The target is a DUF5675 domain-containing protein. The site considered here is formed mainly by β-strands that present aromatic and aliphatic side chains, with lysines in nearby loops. Its partner is a 63-residue minibinder that meets this surface with an N-terminal loop and two helices. Nothing here is measured: all structures and effects on binding are computed.

Target sequence: MKTVQIYRTWHDKSEPTSKQTLGFMTVQDEFGRPLFAGICMERGWVDNKKMVSCIPVGLYEIRLEKSPRFNRLLWEVYGVENRSECKFHAANYWFQLNGCIAPGQLLKDINKDGYYDVTNSRNTLNNFHAAMGNDTRAILHISNK

Starting binder sequence: MEFDEPITKEDIEVFILIAELNQLAAENGDVVPSMKRTLEMFQSGELTLAELQQMVAEAKAKQ

Folding the sequences together gives this model.
């Protein structure tokens, strides 16, 4: 079974509410061979609050599921306490994510305020899907730096 | 605790380059240090931005 790893490396410490989390994202096959590497963006950590927070660190099963919202197959995170509809999807901005994970390749600092936009997210999502191959289930491991 | 310092533009450039290096290595079938280890080397001063840029350039040349 393939493993997706997210290593959260930067956590926005804005008051009163953390807004974004940046991290590294990888896919490895069952032999530990790397199949994909990229950047990911999530919401900041706010006690797993719905619509505001990224999801907790830990191990999850992920499954390839049809998303009516996006009218395509997307990888969905299962078993998140008190959360639903946590998916990997394309997005450019932190506020478009409600517990979801946006893969990307480049970051853009438009106004030098420390808020970063993910670019090339759609292409990076497609590369992530390609790295998963024909699999429909995988393991997700989320950890903090 | 871990992120008392603000993220600099250089941190962002390094972050992007580390991810690019690892993706290129995956495509090339090469072994490189983990992204976590590479970031640690940069933060400790063991690895400079110029060195990281060169590593990426060399990985691109293999394609």

Each candidate is built from the incumbent, the best design so far, and compared with it. Mutations always refer to the binder and are carried forward only when a candidate replaces the incumbent.

## Candidate 1: Met1→Trp + Ile18→Met

Met1 has no settled contact with the target, while Ile18, in the first helix, rests against target Phe24. The doubly mutated binder is predicted to grip less tightly. It cannot be placed reliably on the target. Trading a branched side chain for a flexible one may loosen the Phe24 contact, but the two mutations are not separated.

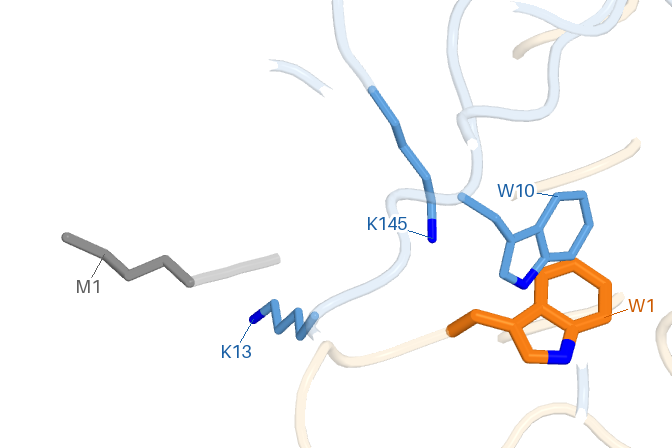
Met1→Trp is overlaid on the earlier pose near target Trp10, Lys13 and Lys145, with the old side chain gray, the new one orange and target residues blue. Here and below, any dashes link polar atoms that lie close in one sampled model; the text counts only contacts that most of the models share.

## Candidate 2: Glu2→Leu

Glu2, in the N-terminal loop, only grazes target Lys13. The model estimates that leucine here diminishes binding. No dependable bound arrangement emerges, and so slight an original contact does not explain the loss.

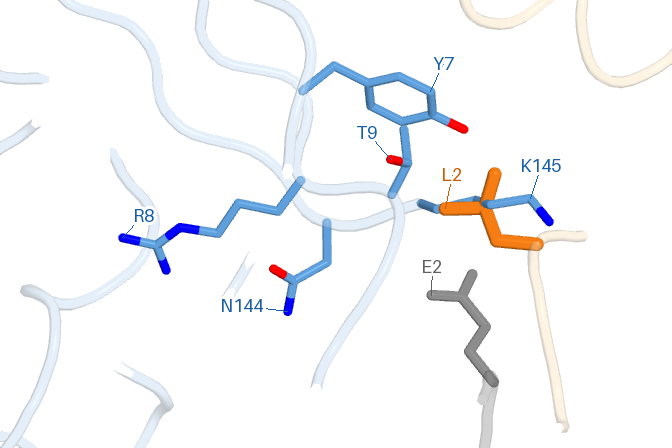
Glu2→Leu is overlaid on the earlier pose near target Arg8, Thr9 and Lys145.

## Candidate 3: Glu2→Ser + Phe3→Ile

Next to the lightly engaged Glu2, Phe3 lies against target Thr9, Trp10, His11 and Lys145 and makes a backbone hydrogen bond to Lys13. Versus the incumbent, this variant is probably an equally good binder, and it is not retained. Both new residues merely brush the target, and binder Asp11 and Phe15 lose contact with target Trp10. Binder Glu5 gains a backbone hydrogen bond to that tryptophan, which may compensate.

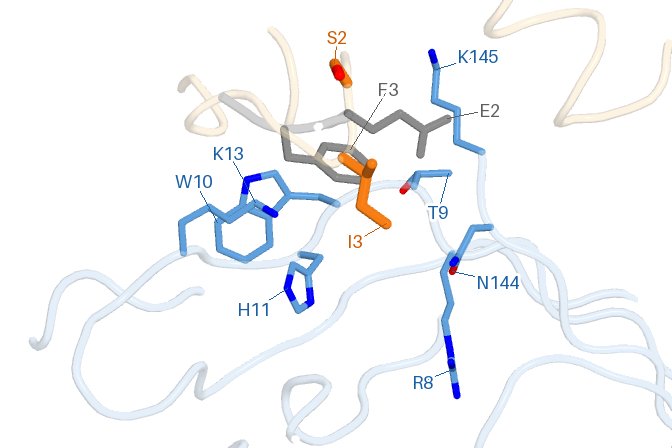
Glu2→Ser + Phe3→Ile is shown with target Thr9, Trp10, His11, Lys13 and Lys145.

## Candidate 4: Gln43→Trp

Gln43, in the second helix, hydrogen-bonds to target Lys145. Against the incumbent, tryptophan is predicted to make a poorer binder. The resulting geometry is uncertain, but an indole has no oxygen to accept a hydrogen bond from lysine, a plausible cause.

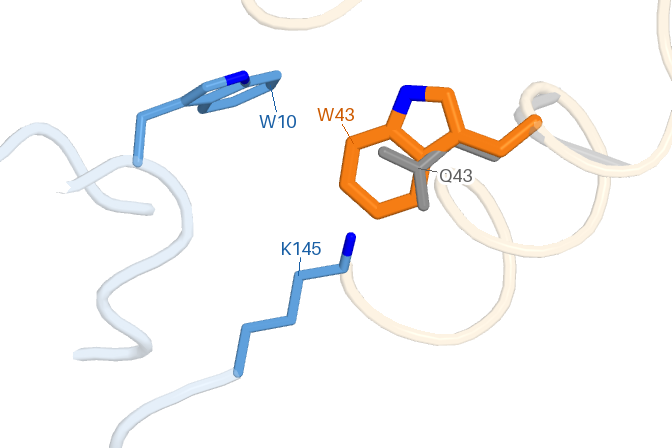
Gln43→Trp is overlaid on the earlier pose near target Trp10 and Lys145.

## Candidate 5: Ile7→Ala

The loop residue Ile7 leans on target Trp10. With alanine in its place, predicted association is on par with the incumbent, which stays. The larger side chain may be dispensable, although the variant's uncertain placement makes that inference tentative.

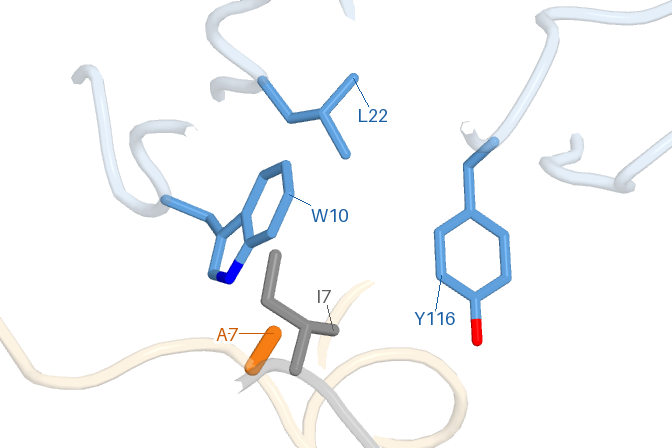
Ile7→Ala is shown with target Trp10, Leu22 and Tyr116.

## Candidate 6: Glu2→Ala + Leu39→Ile

Glu2 skims target Lys13, and Leu39, in the second helix, contacts target Phe24 and Lys145. This form is expected to hold the target less tightly. Its contacts cannot be assigned with confidence. Isoleucine branches closer to the backbone and may fit Phe24 less well, though the loop mutation could also be responsible.

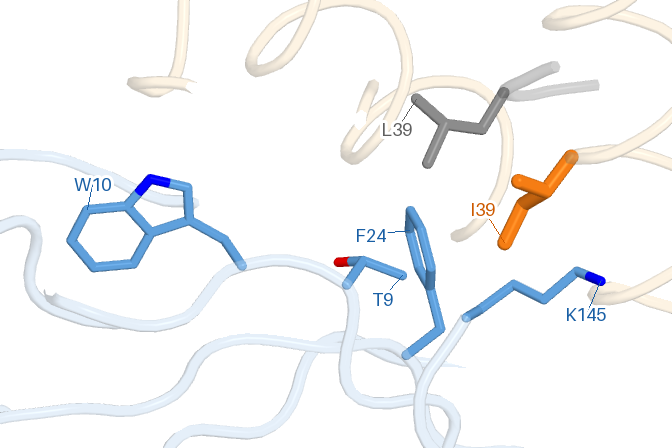
Leu39→Ile is shown with target Thr9, Trp10, Phe24 and Lys145.

## Candidate 7: Lys9→Glu + Asp11→Phe

In the first helix, Lys9 makes no lasting contact and Asp11 sits against target Trp10. The model estimates that the pair weakens binding. It finds no convincing pose, so there is no evidence that the added ring stacks on the tryptophan, and the cause remains open.

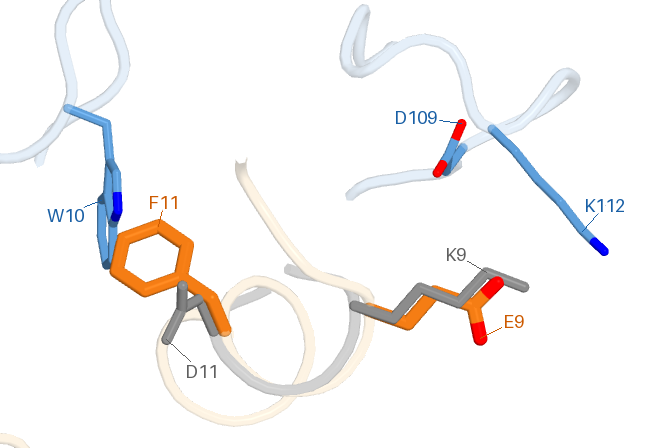
Lys9→Glu + Asp11→Phe is overlaid on the earlier pose near target Trp10, Asp109 and Lys112.

## Candidate 8: Lys9→His + Gln23→Val

The unengaged Lys9 changes together with Gln23, a first-helix residue that touches target Ala37 and hydrogen-bonds to its backbone. The variant is probably a weaker binder than the incumbent. Its position on the target is unresolved, but valine's side chain cannot make that hydrogen bond, which may contribute.

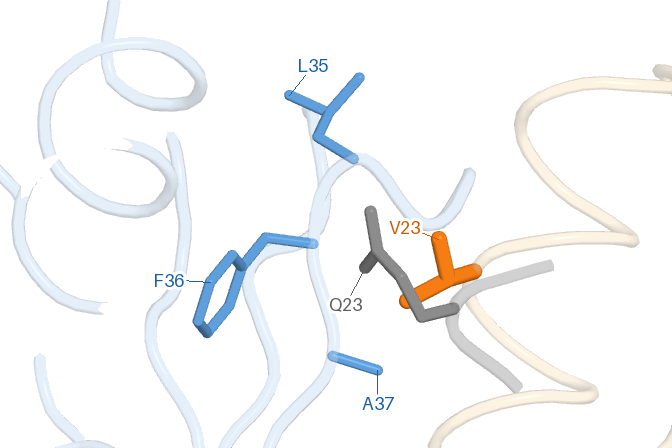
Gln23→Val is shown with target Leu35, Phe36 and Ala37.

## Candidate 9: Gln23→Tyr + Met35→Phe

Gln23 bonds to the backbone of target Ala37, while Met35, in the second helix, covers target Phe24, Thr26 and Ala37. The mutations are predicted to leave a poorer binder. Without a trustworthy structure, one can only suggest that two rigid rings crowd the surface around Ala37 or disrupt the hydrogen bond.

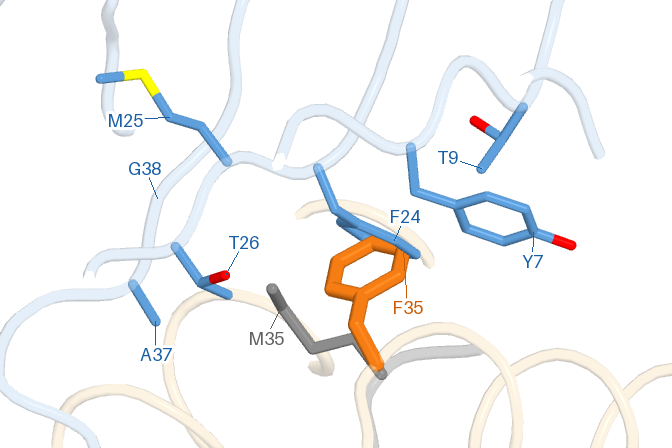
Met35→Phe is overlaid on the earlier pose near target Phe24, Thr26 and Ala37.

## Candidate 10: Phe15→Val + Ile18→Asp

Phe15, in the first helix, reaches target Thr9, Trp10, Gly23, Phe24, Ile39 and Leu107, and binder Ile18 shares the Phe24 contact. Modelled association is disfavored relative to the incumbent. No reliable complex results. Shrinking a central side chain and setting a carboxylate against a nonpolar surface could each be costly.

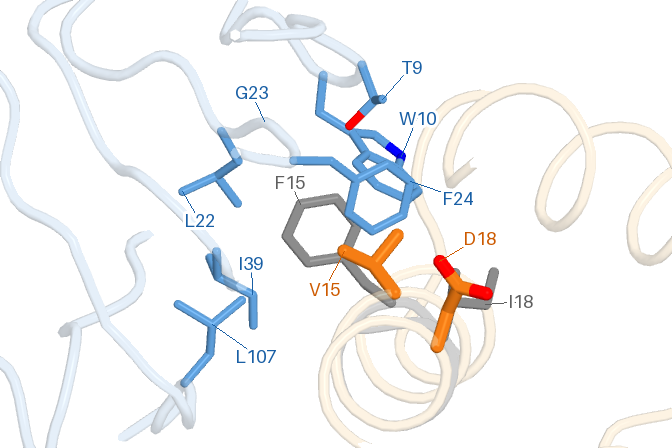
Phe15→Val + Ile18→Asp is overlaid on the earlier pose near target Thr9, Phe24, Ile39 and Leu107.

## Candidate 11: Ile16→Phe + Ala26→Tyr

Along the first helix, Ile16 meets target Ile39 and Leu106, and Ala26 meets target Pro34. The doubly aromatic form is predicted to grip less tightly. Its binding mode is unclear; either ring may be too bulky for the space between helix and target.

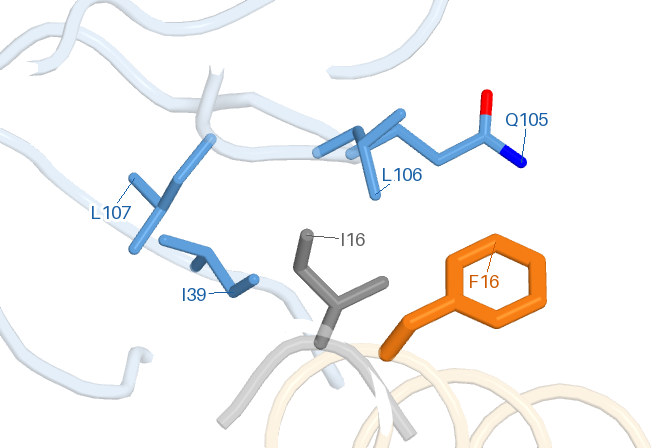
Ile16→Phe is shown with target Ile39, Gln105, Leu106 and Leu107.

## Candidate 12: Ala26→Ile

Ala26, whose methyl group touches target Pro34, now changes alone. The model estimates that isoleucine boosts binding greatly, and this candidate becomes the incumbent. Ile26 spans target Pro34, Leu35, Phe36 and Ala37. Elsewhere, binder Ile7 gains contact with target Tyr116, and binder Gln23 stops packing against Ala37. The branched aliphatic side chain probably fills a hydrophobic patch that alanine leaves mostly uncovered. Tyrosine may suit that patch less well, but its earlier pairing prevents a firm comparison.

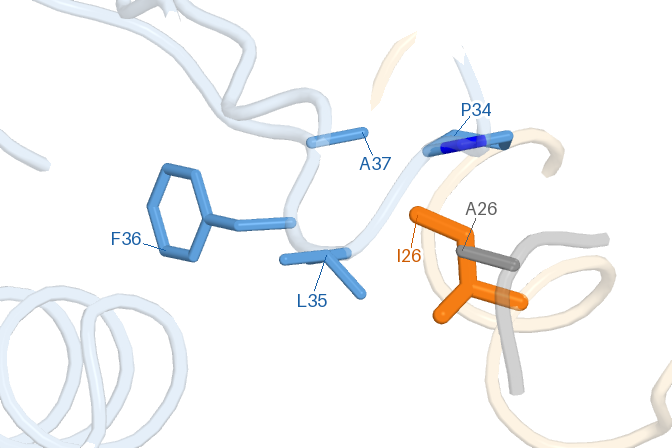
Ala26→Ile is shown with target Pro34, Leu35, Phe36 and Ala37.

## Candidate 13: Glu2→Trp + Ala19→Ile

In the new incumbent, Glu2 brushes target Thr9 and His11. Ala19, in the first helix, sits on target Gly38 and Ile39, with a backbone hydrogen bond to Gln105. The variant is probably the weaker binder. Trp2 contacts target Thr9 and Lys145, and Ile19 adds target Phe24, but the Gln105 bond disappears, and binder Phe15 and Ile16 lose target Leu22 and Leu107, respectively. Extra bulk at position 19 may displace the helix.

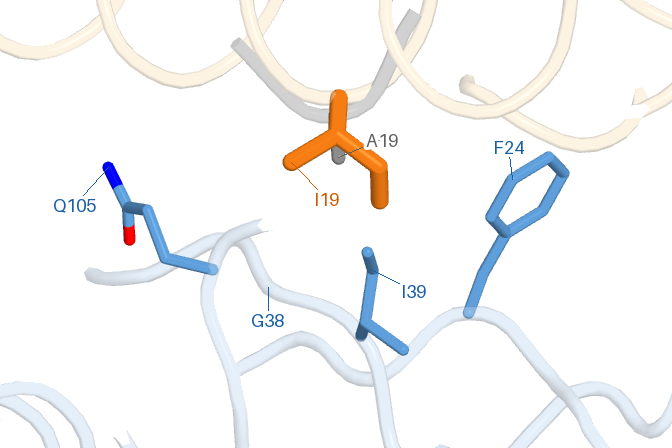
Ala19→Ile is shown with target Phe24, Gly38, Ile39 and Gln105.

## Candidate 14: Phe15→Met + Ile16→Asn

Phe15 now nestles among target Thr9, Leu22, Gly23, Phe24, Ile39 and Leu107, while Ile16 lies on target Leu106 and Leu107. The pair is predicted to make a better binder, and both mutations are carried forward with Ile26. Each new residue keeps its predecessor's partners, and Asn16 adds a hydrogen bond to the Leu107 backbone. Binder Asp4 loses its salt bridge to target Lys13. The new bond, methionine's adaptable shape, or both may account for the gain.

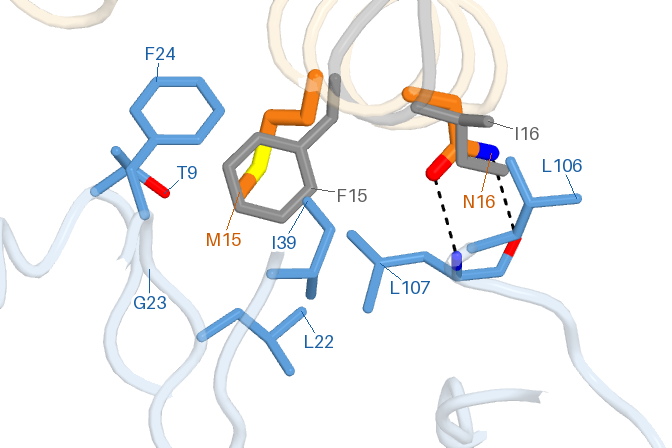
Phe15→Met + Ile16→Asn is shown with target Leu22, Phe24, Ile39, Leu106 and Leu107.

## Candidate 15: Phe3→Leu + Pro6→Val

In the loop, Phe3 contacts target Arg8, Thr9, Trp10, His11 and Lys145, while Pro6 just reaches Trp10. Computed association is on par with the incumbent, which is kept. Leu3 finds no stable partner, and Val6 remains marginal. As in the third candidate, the ring's broad contacts appear to contribute little overall.

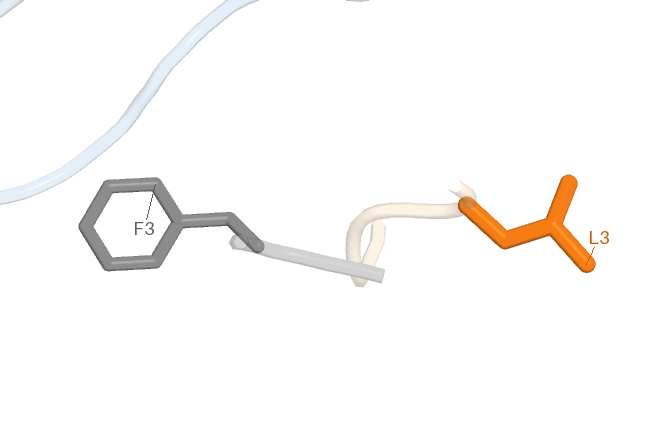
Phe3→Leu is shown with the old binder overlaid on the new pose and no target residue near enough to draw.

## Candidate 16: Met35→Pro

Met35 rests on target Phe24 and Ala37. The proline form is predicted to grip just as tightly and is not adopted. Pro35 contacts target Phe24 and Thr26, while binder Ala19 gains and binder Leu39 loses contact with Phe24. Proline often disrupts helices, but here the packing seems simply to be redistributed.

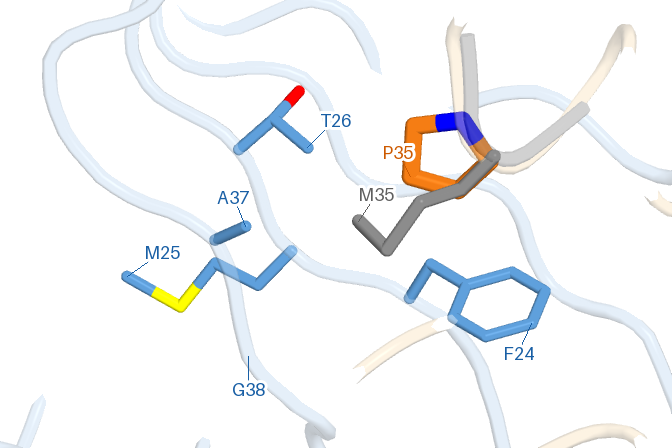
Met35→Pro is shown with target Phe24, Thr26 and Ala37.

## Candidate 17: Met1→Glu + Lys36→Tyr

Met1 now touches target Asn144, and Lys36, in the second helix, lies along target Tyr7. The model estimates that the pair diminishes binding. Glu1 has no persistent contact, and Tyr36 meets target Lys145 instead of Tyr7. Losing the original contacts may outweigh the new ones, which include binder Val32 against target Pro34.

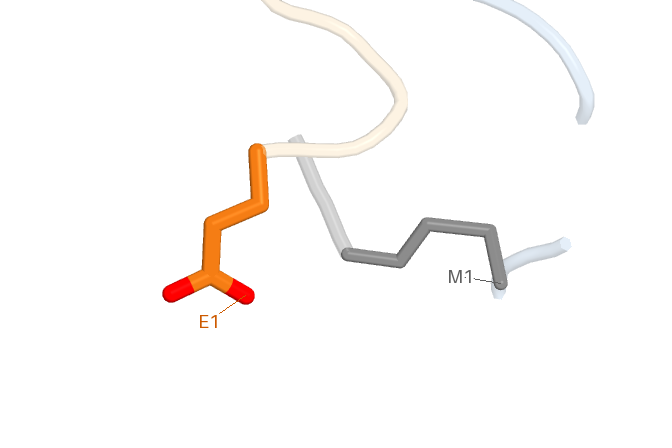
Met1→Glu is shown with the old binder overlaid on the new pose and no target residue within drawing range.

## Candidate 18: Glu2→Ser + Gln43→Asp

In the incumbent, Glu2 forms a salt bridge with target Lys13, and Gln43 scarcely reaches target Lys145. The variant is probably the stronger binder, and it becomes the incumbent. Asp43 forms a salt bridge with Lys145. Ser2 makes only glancing contacts, but binder Met1 settles on target Thr9 and Trp10, and the backbones of binder Phe3 and target His11 share a hydrogen bond. Charge pairing and a better-seated loop are both plausible contributors.

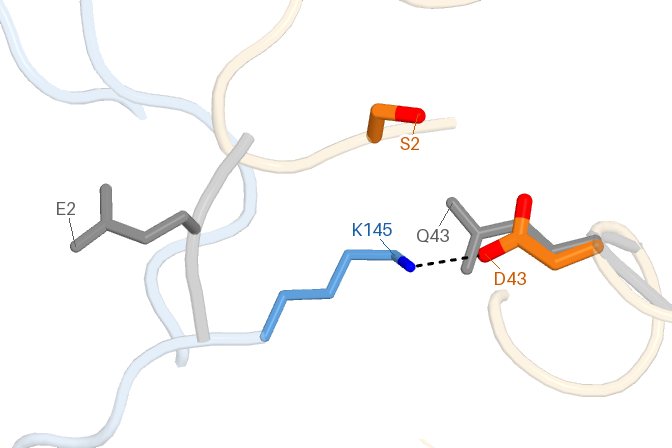
Glu2→Ser + Gln43→Asp is shown near target Lys145, with the old binder overlaid on the new pose.

## Candidate 19: Met15→Leu + Asn16→Trp

Met15 occupies the pocket around target Phe24, while Asn16 touches target Leu106 and Leu107 and bonds to the latter's backbone. These mutations are predicted to leave a poorer binder. Leu15 no longer reaches target Leu22, Gly23 or Ile39, Trp16 retains only Leu106, and binder Ile26 loses target Ala37. An underfilled pocket and the missing hydrogen bond are likely causes.

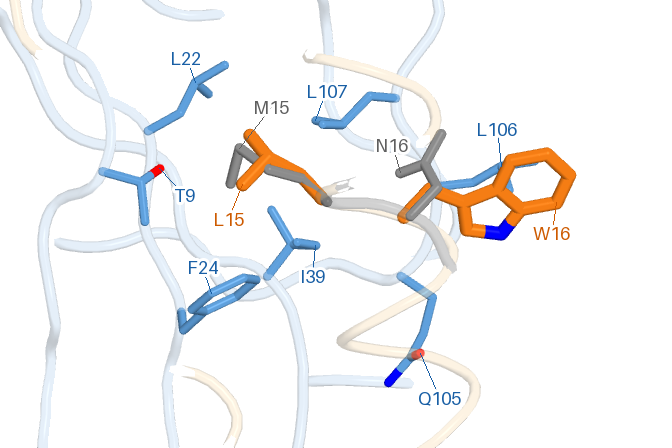
Met15→Leu + Asn16→Trp is shown with target Leu22, Phe24, Ile39, Leu106 and Leu107.

## What the target wants from a binder

The best design in the series is candidate 18, which carries Glu2→Ser + Phe15→Met + Ile16→Asn + Ala26→Ile + Gln43→Asp and is predicted to bind far better than the start.

Final binder sequence: MSFDEPITKEDIEVMNLIAELNQLAIENGDVVPSMKRTLEMFDSGELTLAELQQMVAEAKAKQ

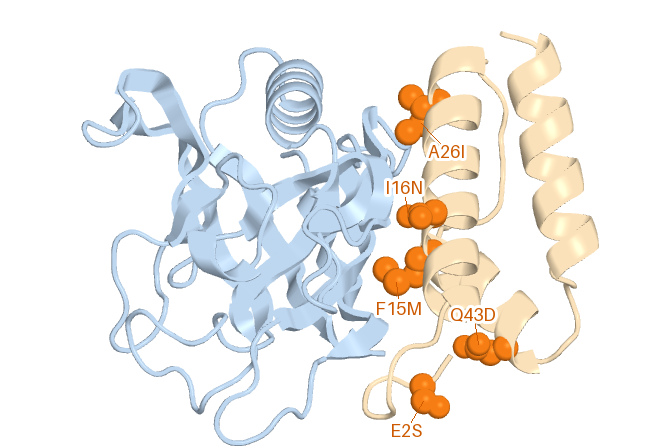
The final complex is shown with the target pale blue, the binder pale orange and side chains that differ from the start as orange spheres.

The predictions favor an interface carried chiefly by the binder's first helix. The clearest preference is for isoleucine at position 26, covering the hydrophobic stretch from target Pro34 to Ala37. Paired mutations support a long, flexible nonpolar residue at 15 and an amide at 16 that bonds to the target backbone. More tentatively, they support keeping a branched hydrophobic residue at 18, a small one at 19 and a hydrogen-bonding glutamine at 23.

On the second helix, the favored design keeps Lys36 against target Tyr7 and Leu39 against target Phe24, while position 35 accepts methionine or proline. It also sets a carboxylate at 43 opposite target Lys145, in combination with serine at position 2. Loop positions 3 and 7 appear tolerant of smaller side chains.

The predictions disfavor combining a small residue at 15 with a charge at 18, and they argue against giving up the hydrogen bonds at 16 and 23. They also discourage added aromatic bulk: every candidate that introduces an aromatic side chain ranks lower, although most carry a second mutation. What they favor is close aliphatic packing, with polar groups placed where the target offers a backbone partner or a complementary charge.